The target is a transcriptional antiterminator from Chitinibacteraceae, possibly just one domain of it: MTDYSPISCELHDYLEIACMHRYPLLVERREAPDCLGVALDVFGRHGGEYLRLSTRDGVLDVRLDNLVAITPTEEQARFGRVEYRI

The starting binder is a nanobody, numbered sequentially rather than by an antibody scheme: DVQLVESGGGLVQAGGSLRVSCAASGRTSSIIAIGWFRQAPGKEREFVAAIIWSIGKTYYADSVKGRFTISRDSAKNTVYLQMNSLKPEDTAVYYCAAGTSFTESAGNNPGDYDYWGQGTQVTVSS

The site spans target strands carrying L26, E28, L36 and T71, and loops carrying D34, R56 and T73. The binder's CDR2 starts out against target L26, D34, T71 and T73, while CDR3 reaches D34, L36, R56 and L60. All structures here are predicted, and every binding outcome is computed from their interfaces rather than measured. Replacements are always in the binder, and the baseline is the best design so far.

## Trial 1

What verdict would you give A106V for binding the target? Very favourable; predicted binding rises sharply.

In CDR3, A106 rests against target D34 and shares a backbone hydrogen bond with it. Valine keeps both and also reaches target C35 and L36, probably filling space that alanine leaves empty. Binder K57 gains salt bridges to target E28 and D34, though binder I32 and T103 lose some packing. A106V joins the baseline.

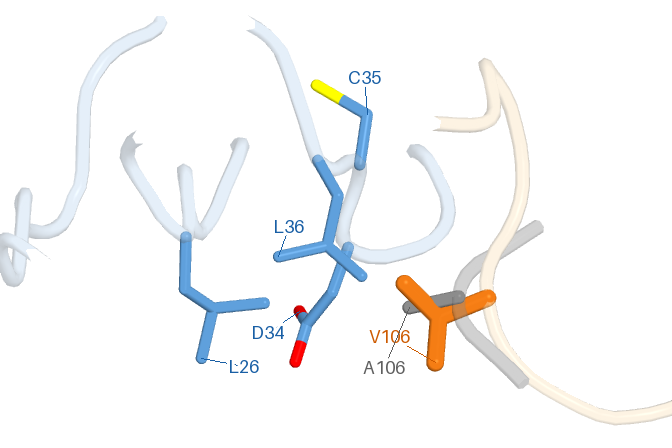
A106V beside target D34, C35 and L36, with the old side chain gray, the new one orange and target residues blue. These views use one predicted model apiece and draw its polar contacts as dashes; the text goes by what most predictions agree on, which may be fewer bonds.

## Trial 2

Would K57R be expected to raise or lower binding? Neither; it likely stays about level.

Arginine at this CDR2 position preserves lysine's packing on target L26 and its salt bridges to E28 and D34. It also nears the like charge of target R81. The baseline keeps K57.

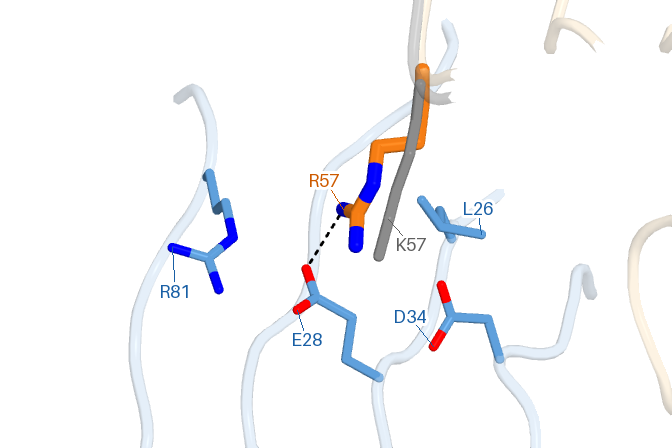
K57R with target L26, E28, D34 and R81.

## Trial 3

Should Y59N+F102E go into affinity maturation? No; the pair is predicted to undermine binding severely.

In CDR2, Y59 hydrogen-bonds to target D34. In CDR3, F102 lies against target P24, L36, G37, V38 and T55. The variant cannot be placed reliably, so its contacts are unknown. A charge on that largely nonpolar patch is plausibly costly, but either replacement could be responsible. Both are dropped.

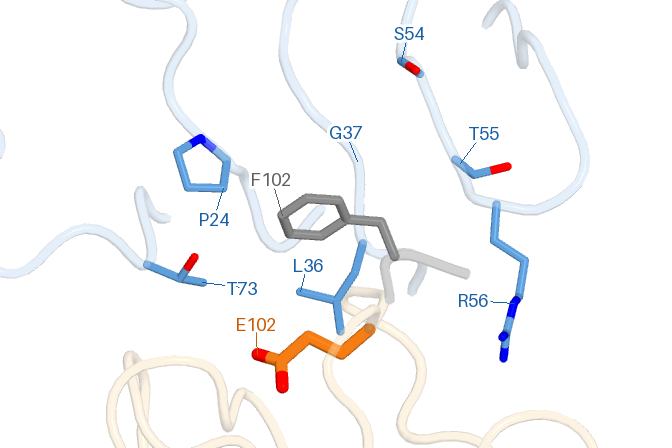
F102E laid onto the earlier design's pose, near target P24, L36, G37 and T55.

## Trial 4

Can I order S101E+T103V without worrying about losing binding? Going by the prediction, yes; binding should improve.

In CDR3, glutamate keeps serine's contact with target R56 and adds a salt bridge. Valine retains threonine's backbone hydrogen bond to target L36 and, with a methyl in place of the hydroxyl, also packs against it. Either could explain the gain, and both are carried forward.

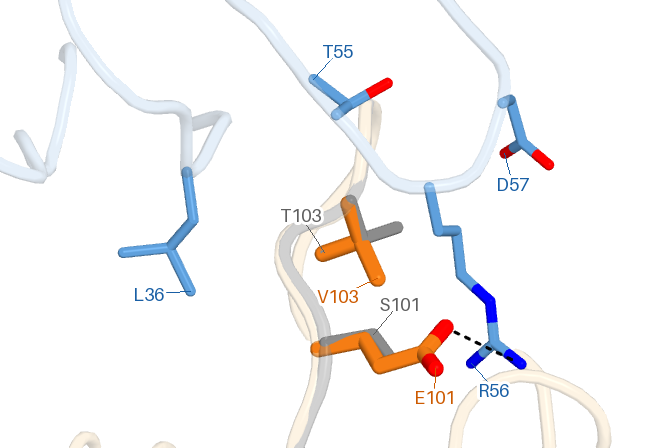
S101E+T103V with target L36, T55, R56 and D57.

## Trial 5

How would you rate I32L for binding? Favourable; modelled binding goes up.

Both side chains at this CDR1 position only graze target L36. Binder F102 gains contact with target T55, and binder E104 moves clear of the like-charged target D57, but E101's salt bridge and V103's packing disappear. These mixed shifts leave the gain unexplained. L32 enters the baseline.

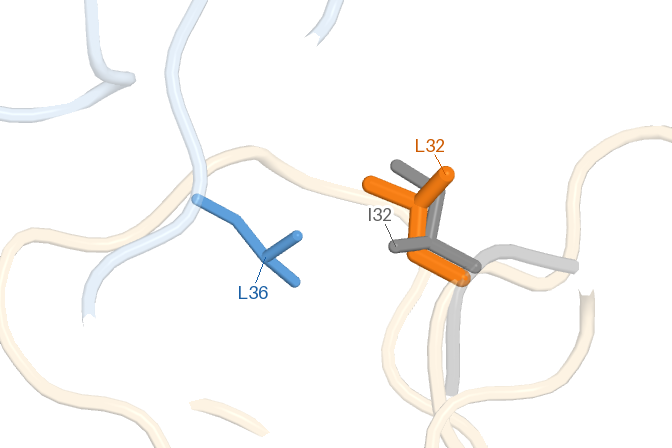
I32L beside target L36.

## Trial 6

Relative to the baseline, should S54H+Y59W raise or lower predicted binding? Lower it, and by a lot.

Binder S54, in CDR2, hydrogen-bonds to the backbone of target T73; histidine loses that bond and merely brushes T73 and E75. Tryptophan keeps tyrosine's hydrogen bond to target D34 and adds packing on L26, while binder K57 loses its bridge to target E28. The larger rings may fit poorly, though their effects cannot be separated. Neither is kept.

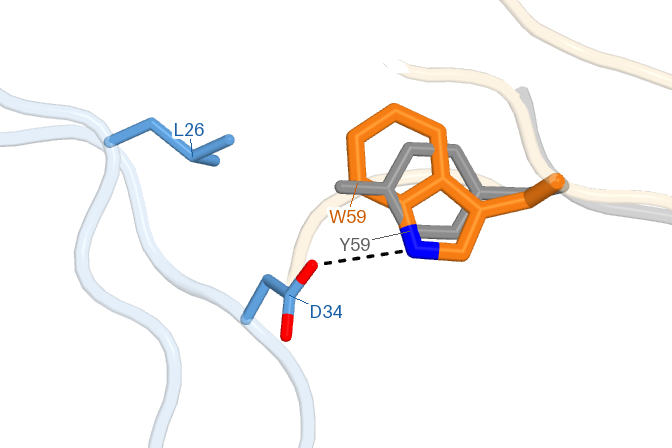
Y59W with target L26 and D34.

## Trial 7

Does F102L+S105V belong in affinity maturation? No; computed binding falls steeply.

Leucine keeps most of F102's contacts but no longer reaches target P24. Further along CDR3, valine sits against target P33 just as serine does. Binder E104 also trades target L60 for D57. Losing the ring's broad surface is a plausible cause, but is not tested alone. The baseline stands.

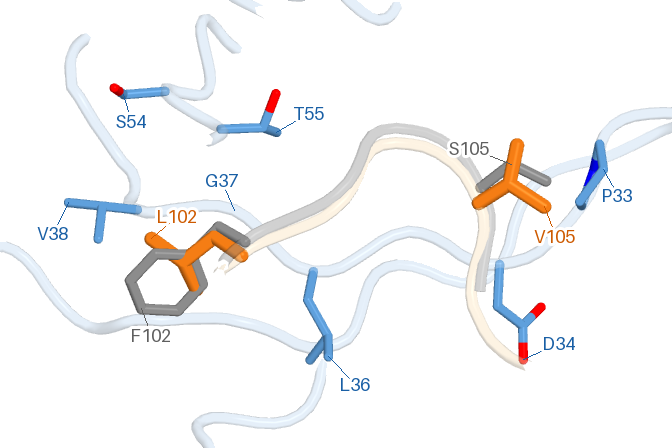
F102L+S105V with target P33, L36, G37, V38 and T55.

## Trial 8

Can I order L32I+V106A without risking binding? No; a large drop is predicted.

Both positions revert to their starting residues. Isoleucine still grazes target L36, while alanine gives up packing on C35 and L36. Binder K57 loses its salt bridges, although E101 regains one. The result agrees with the separate gains in trials 1 and 5, so L32 and V106 stay.

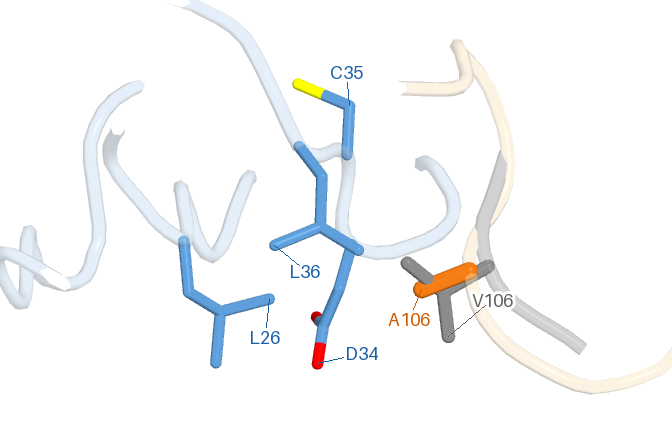
V106A with target L26, D34, C35 and L36.

## Trial 9

What is your verdict on G99L? Favourable; predicted binding increases.

G99, in CDR3, has no consistent contact with the target, and leucine only lightly touches target L36 and R56. So little contact hardly explains the gain; replacing flexible glycine may steady the loop. L99 is carried forward.

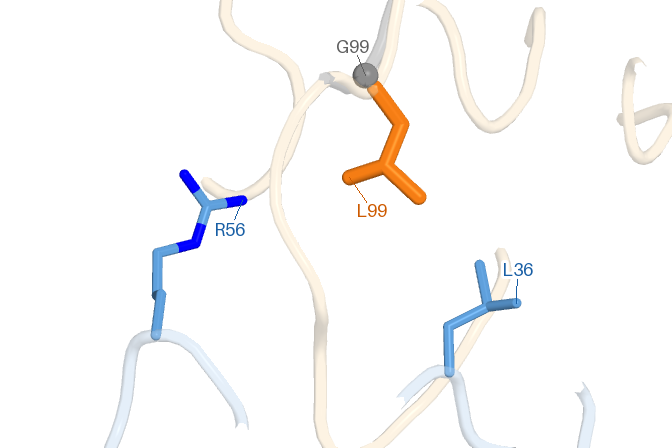
G99L with target L36 and R56.

## Trial 10

Would you expect L99Y to raise or lower binding? Lower it, most likely.

Tyrosine packs more fully on target L36 but no longer touches R56, and binder I52 loses contact with target L26. The ring may be bulky enough to displace its neighbours, so closer local packing need not help overall. L99 remains.

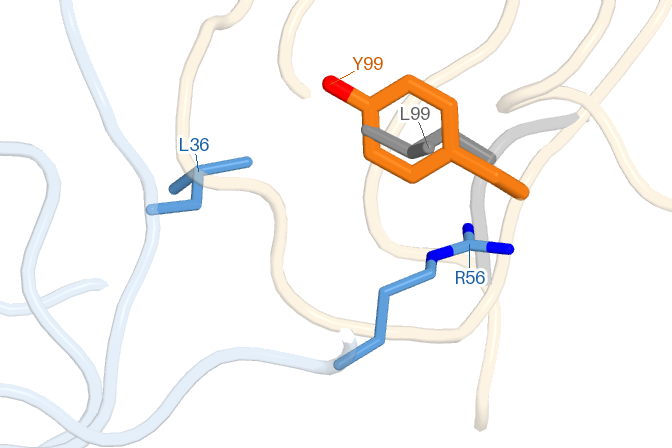
L99Y with target L36 and R56.

## Trial 11

Should K57N go into affinity maturation? It is optional; modelled binding seems unaffected.

Asparagine still lies against target L26 but forfeits the salt bridges to E28 and D34. Those bridges apparently add little, perhaps because water competes for the charges. The baseline is unchanged.

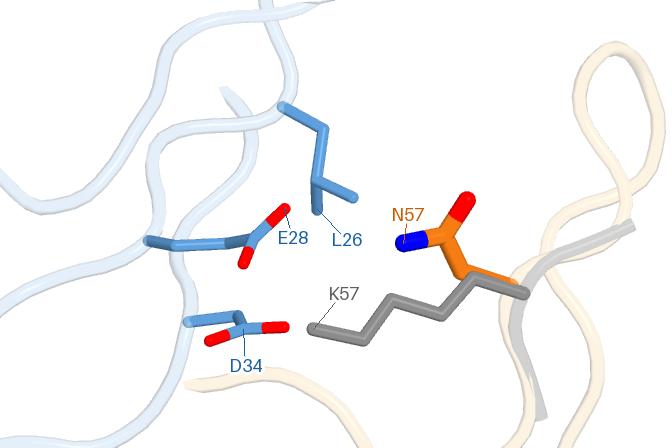
K57N with target L26, E28 and D34.

## Trial 12

Can I order I52K+S54D and count on keeping binding? No; predicted binding drops drastically.

In CDR2, I52 packs against target L26, and S54 bonds to the backbone of target T73. No trustworthy binding arrangement emerges for the variant. Lysine brings charge to a nonpolar contact, and aspartate lacks serine's hydrogen-bond donor, so either might be at fault. Both are discarded.

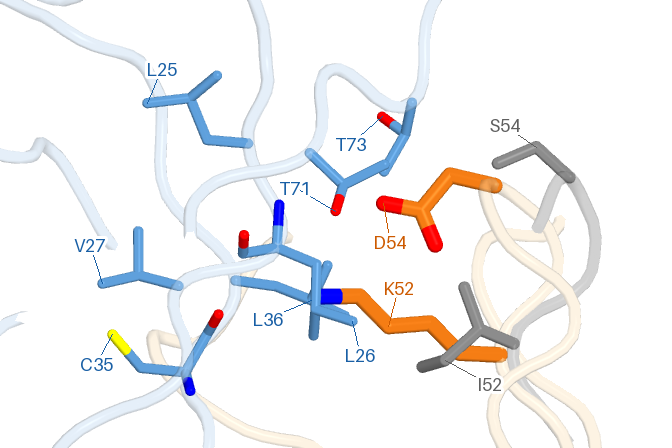
I52K+S54D laid onto the earlier design's pose, near target L26, L36, T71 and T73.

## Trial 13

What verdict would you give K57R on the present baseline? Neutral; computed binding is flat.

Arginine again keeps the contact with target L26 and the bridges to E28 and D34, now also packing on E28. Together with trials 2 and 11, this suggests a tolerant position. K57 stays.

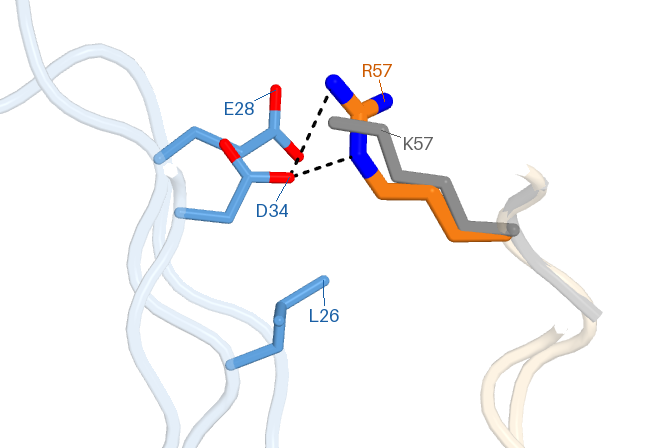
K57R with target L26, E28 and D34.

## Trial 14

Is V103N expected to raise or lower binding? Probably lower it.

The backbone hydrogen bond to target L36 survives, so the contacts do not explain the loss. Valine's branched, nonpolar side chain may better support a strand-like pairing with the target. The baseline retains V103.

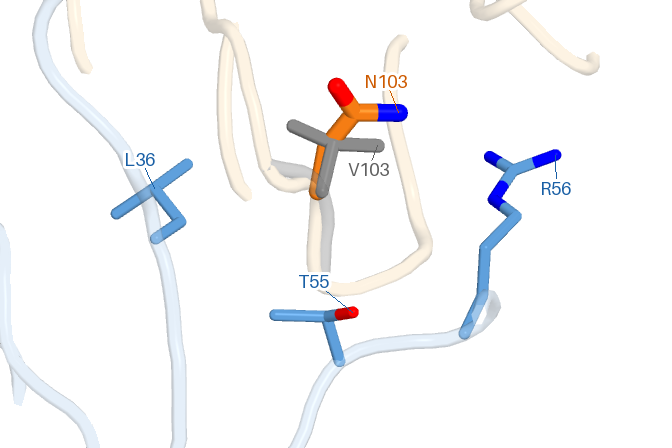
V103N with target L36, T55 and R56.

## Trial 15

Should F102H+V103Q go forward to affinity maturation? No; it appears to weaken predicted binding.

Histidine keeps the backbone bond to target R56 and packing on L36 and G37, but loses P24, V38 and T55. Glutamine keeps its backbone bond to target L36 and adds a hydrogen bond to R56. The new bond may not repay the lost packing, though neither replacement is isolated. Both are set aside.

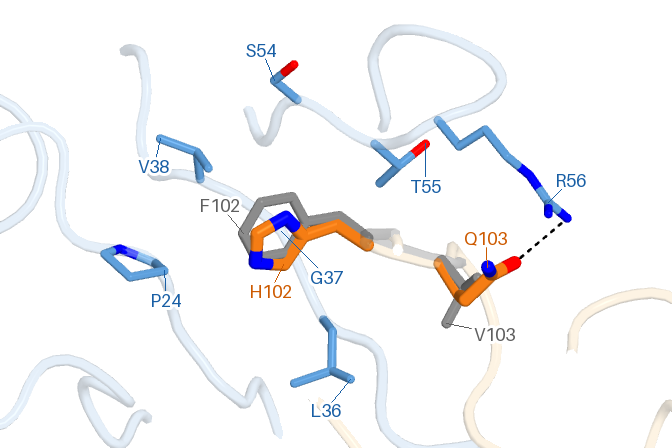
F102H+V103Q with target P24, L36, G37, V38, T55 and R56.

## Trial 16

Can I order D112E without fear of losing binding? Yes; predicted binding holds steady.

This CDR3 residue hydrogen-bonds to target R56 through its backbone, which glutamate preserves. Its charge no longer sits near target D57, with no evident benefit. D112 stays.

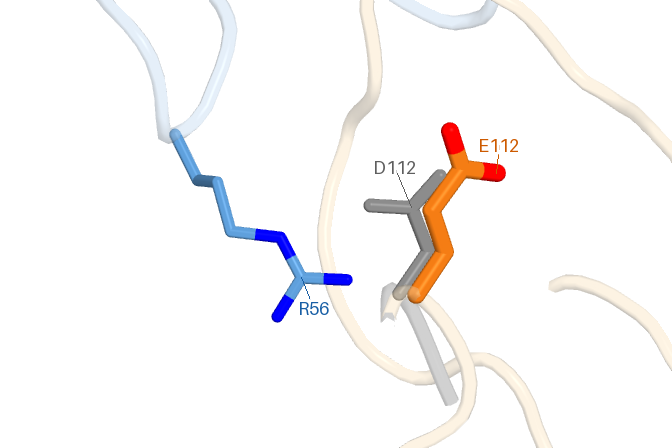
D112E beside target R56.

## What the target wants

The best design comes from trial 9 and carries I32L+G99L+S101E+T103V+A106V. It has a confidently modelled interface and is predicted to bind far better than the start.

Its sequence is: DVQLVESGGGLVQAGGSLRVSCAASGRTSSILAIGWFRQAPGKEREFVAAIIWSIGKTYYADSVKGRFTISRDSAKNTVYLQMNSLKPEDTAVYYCAALTEFVESVGNNPGDYDYWGQGTQVTVSS

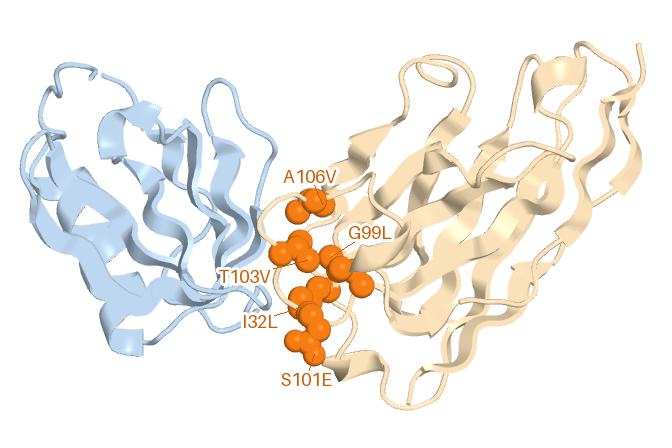
The final complex, with the target pale blue, the binder pale orange and side chains that differ from the start as orange spheres.

The predictions favor a CDR3 that pairs its backbone with target D34, L36 and R56 and lays nonpolar side chains around L36. Valine suits binder positions 103 and 106, and leucine suits 32 and 99 despite little direct contact. F102 covers the broadest patch, and every paired change that replaces it fares worse. Binder E101 and D114 place acids by target R56, though their individual contributions are untested.

In CDR2, the predictions favor keeping nonpolar I52 and I55 against target L26, small S54 at target T73, and Y59 at target D34. Binder position 57 tolerates lysine, arginine or asparagine, and 112 takes either acid. They disfavor tyrosine at 99, asparagine at 103 and alanine at 106 and, on the weaker evidence of paired replacements, charge at 52, 54 or 102 and larger rings at 54 and 59.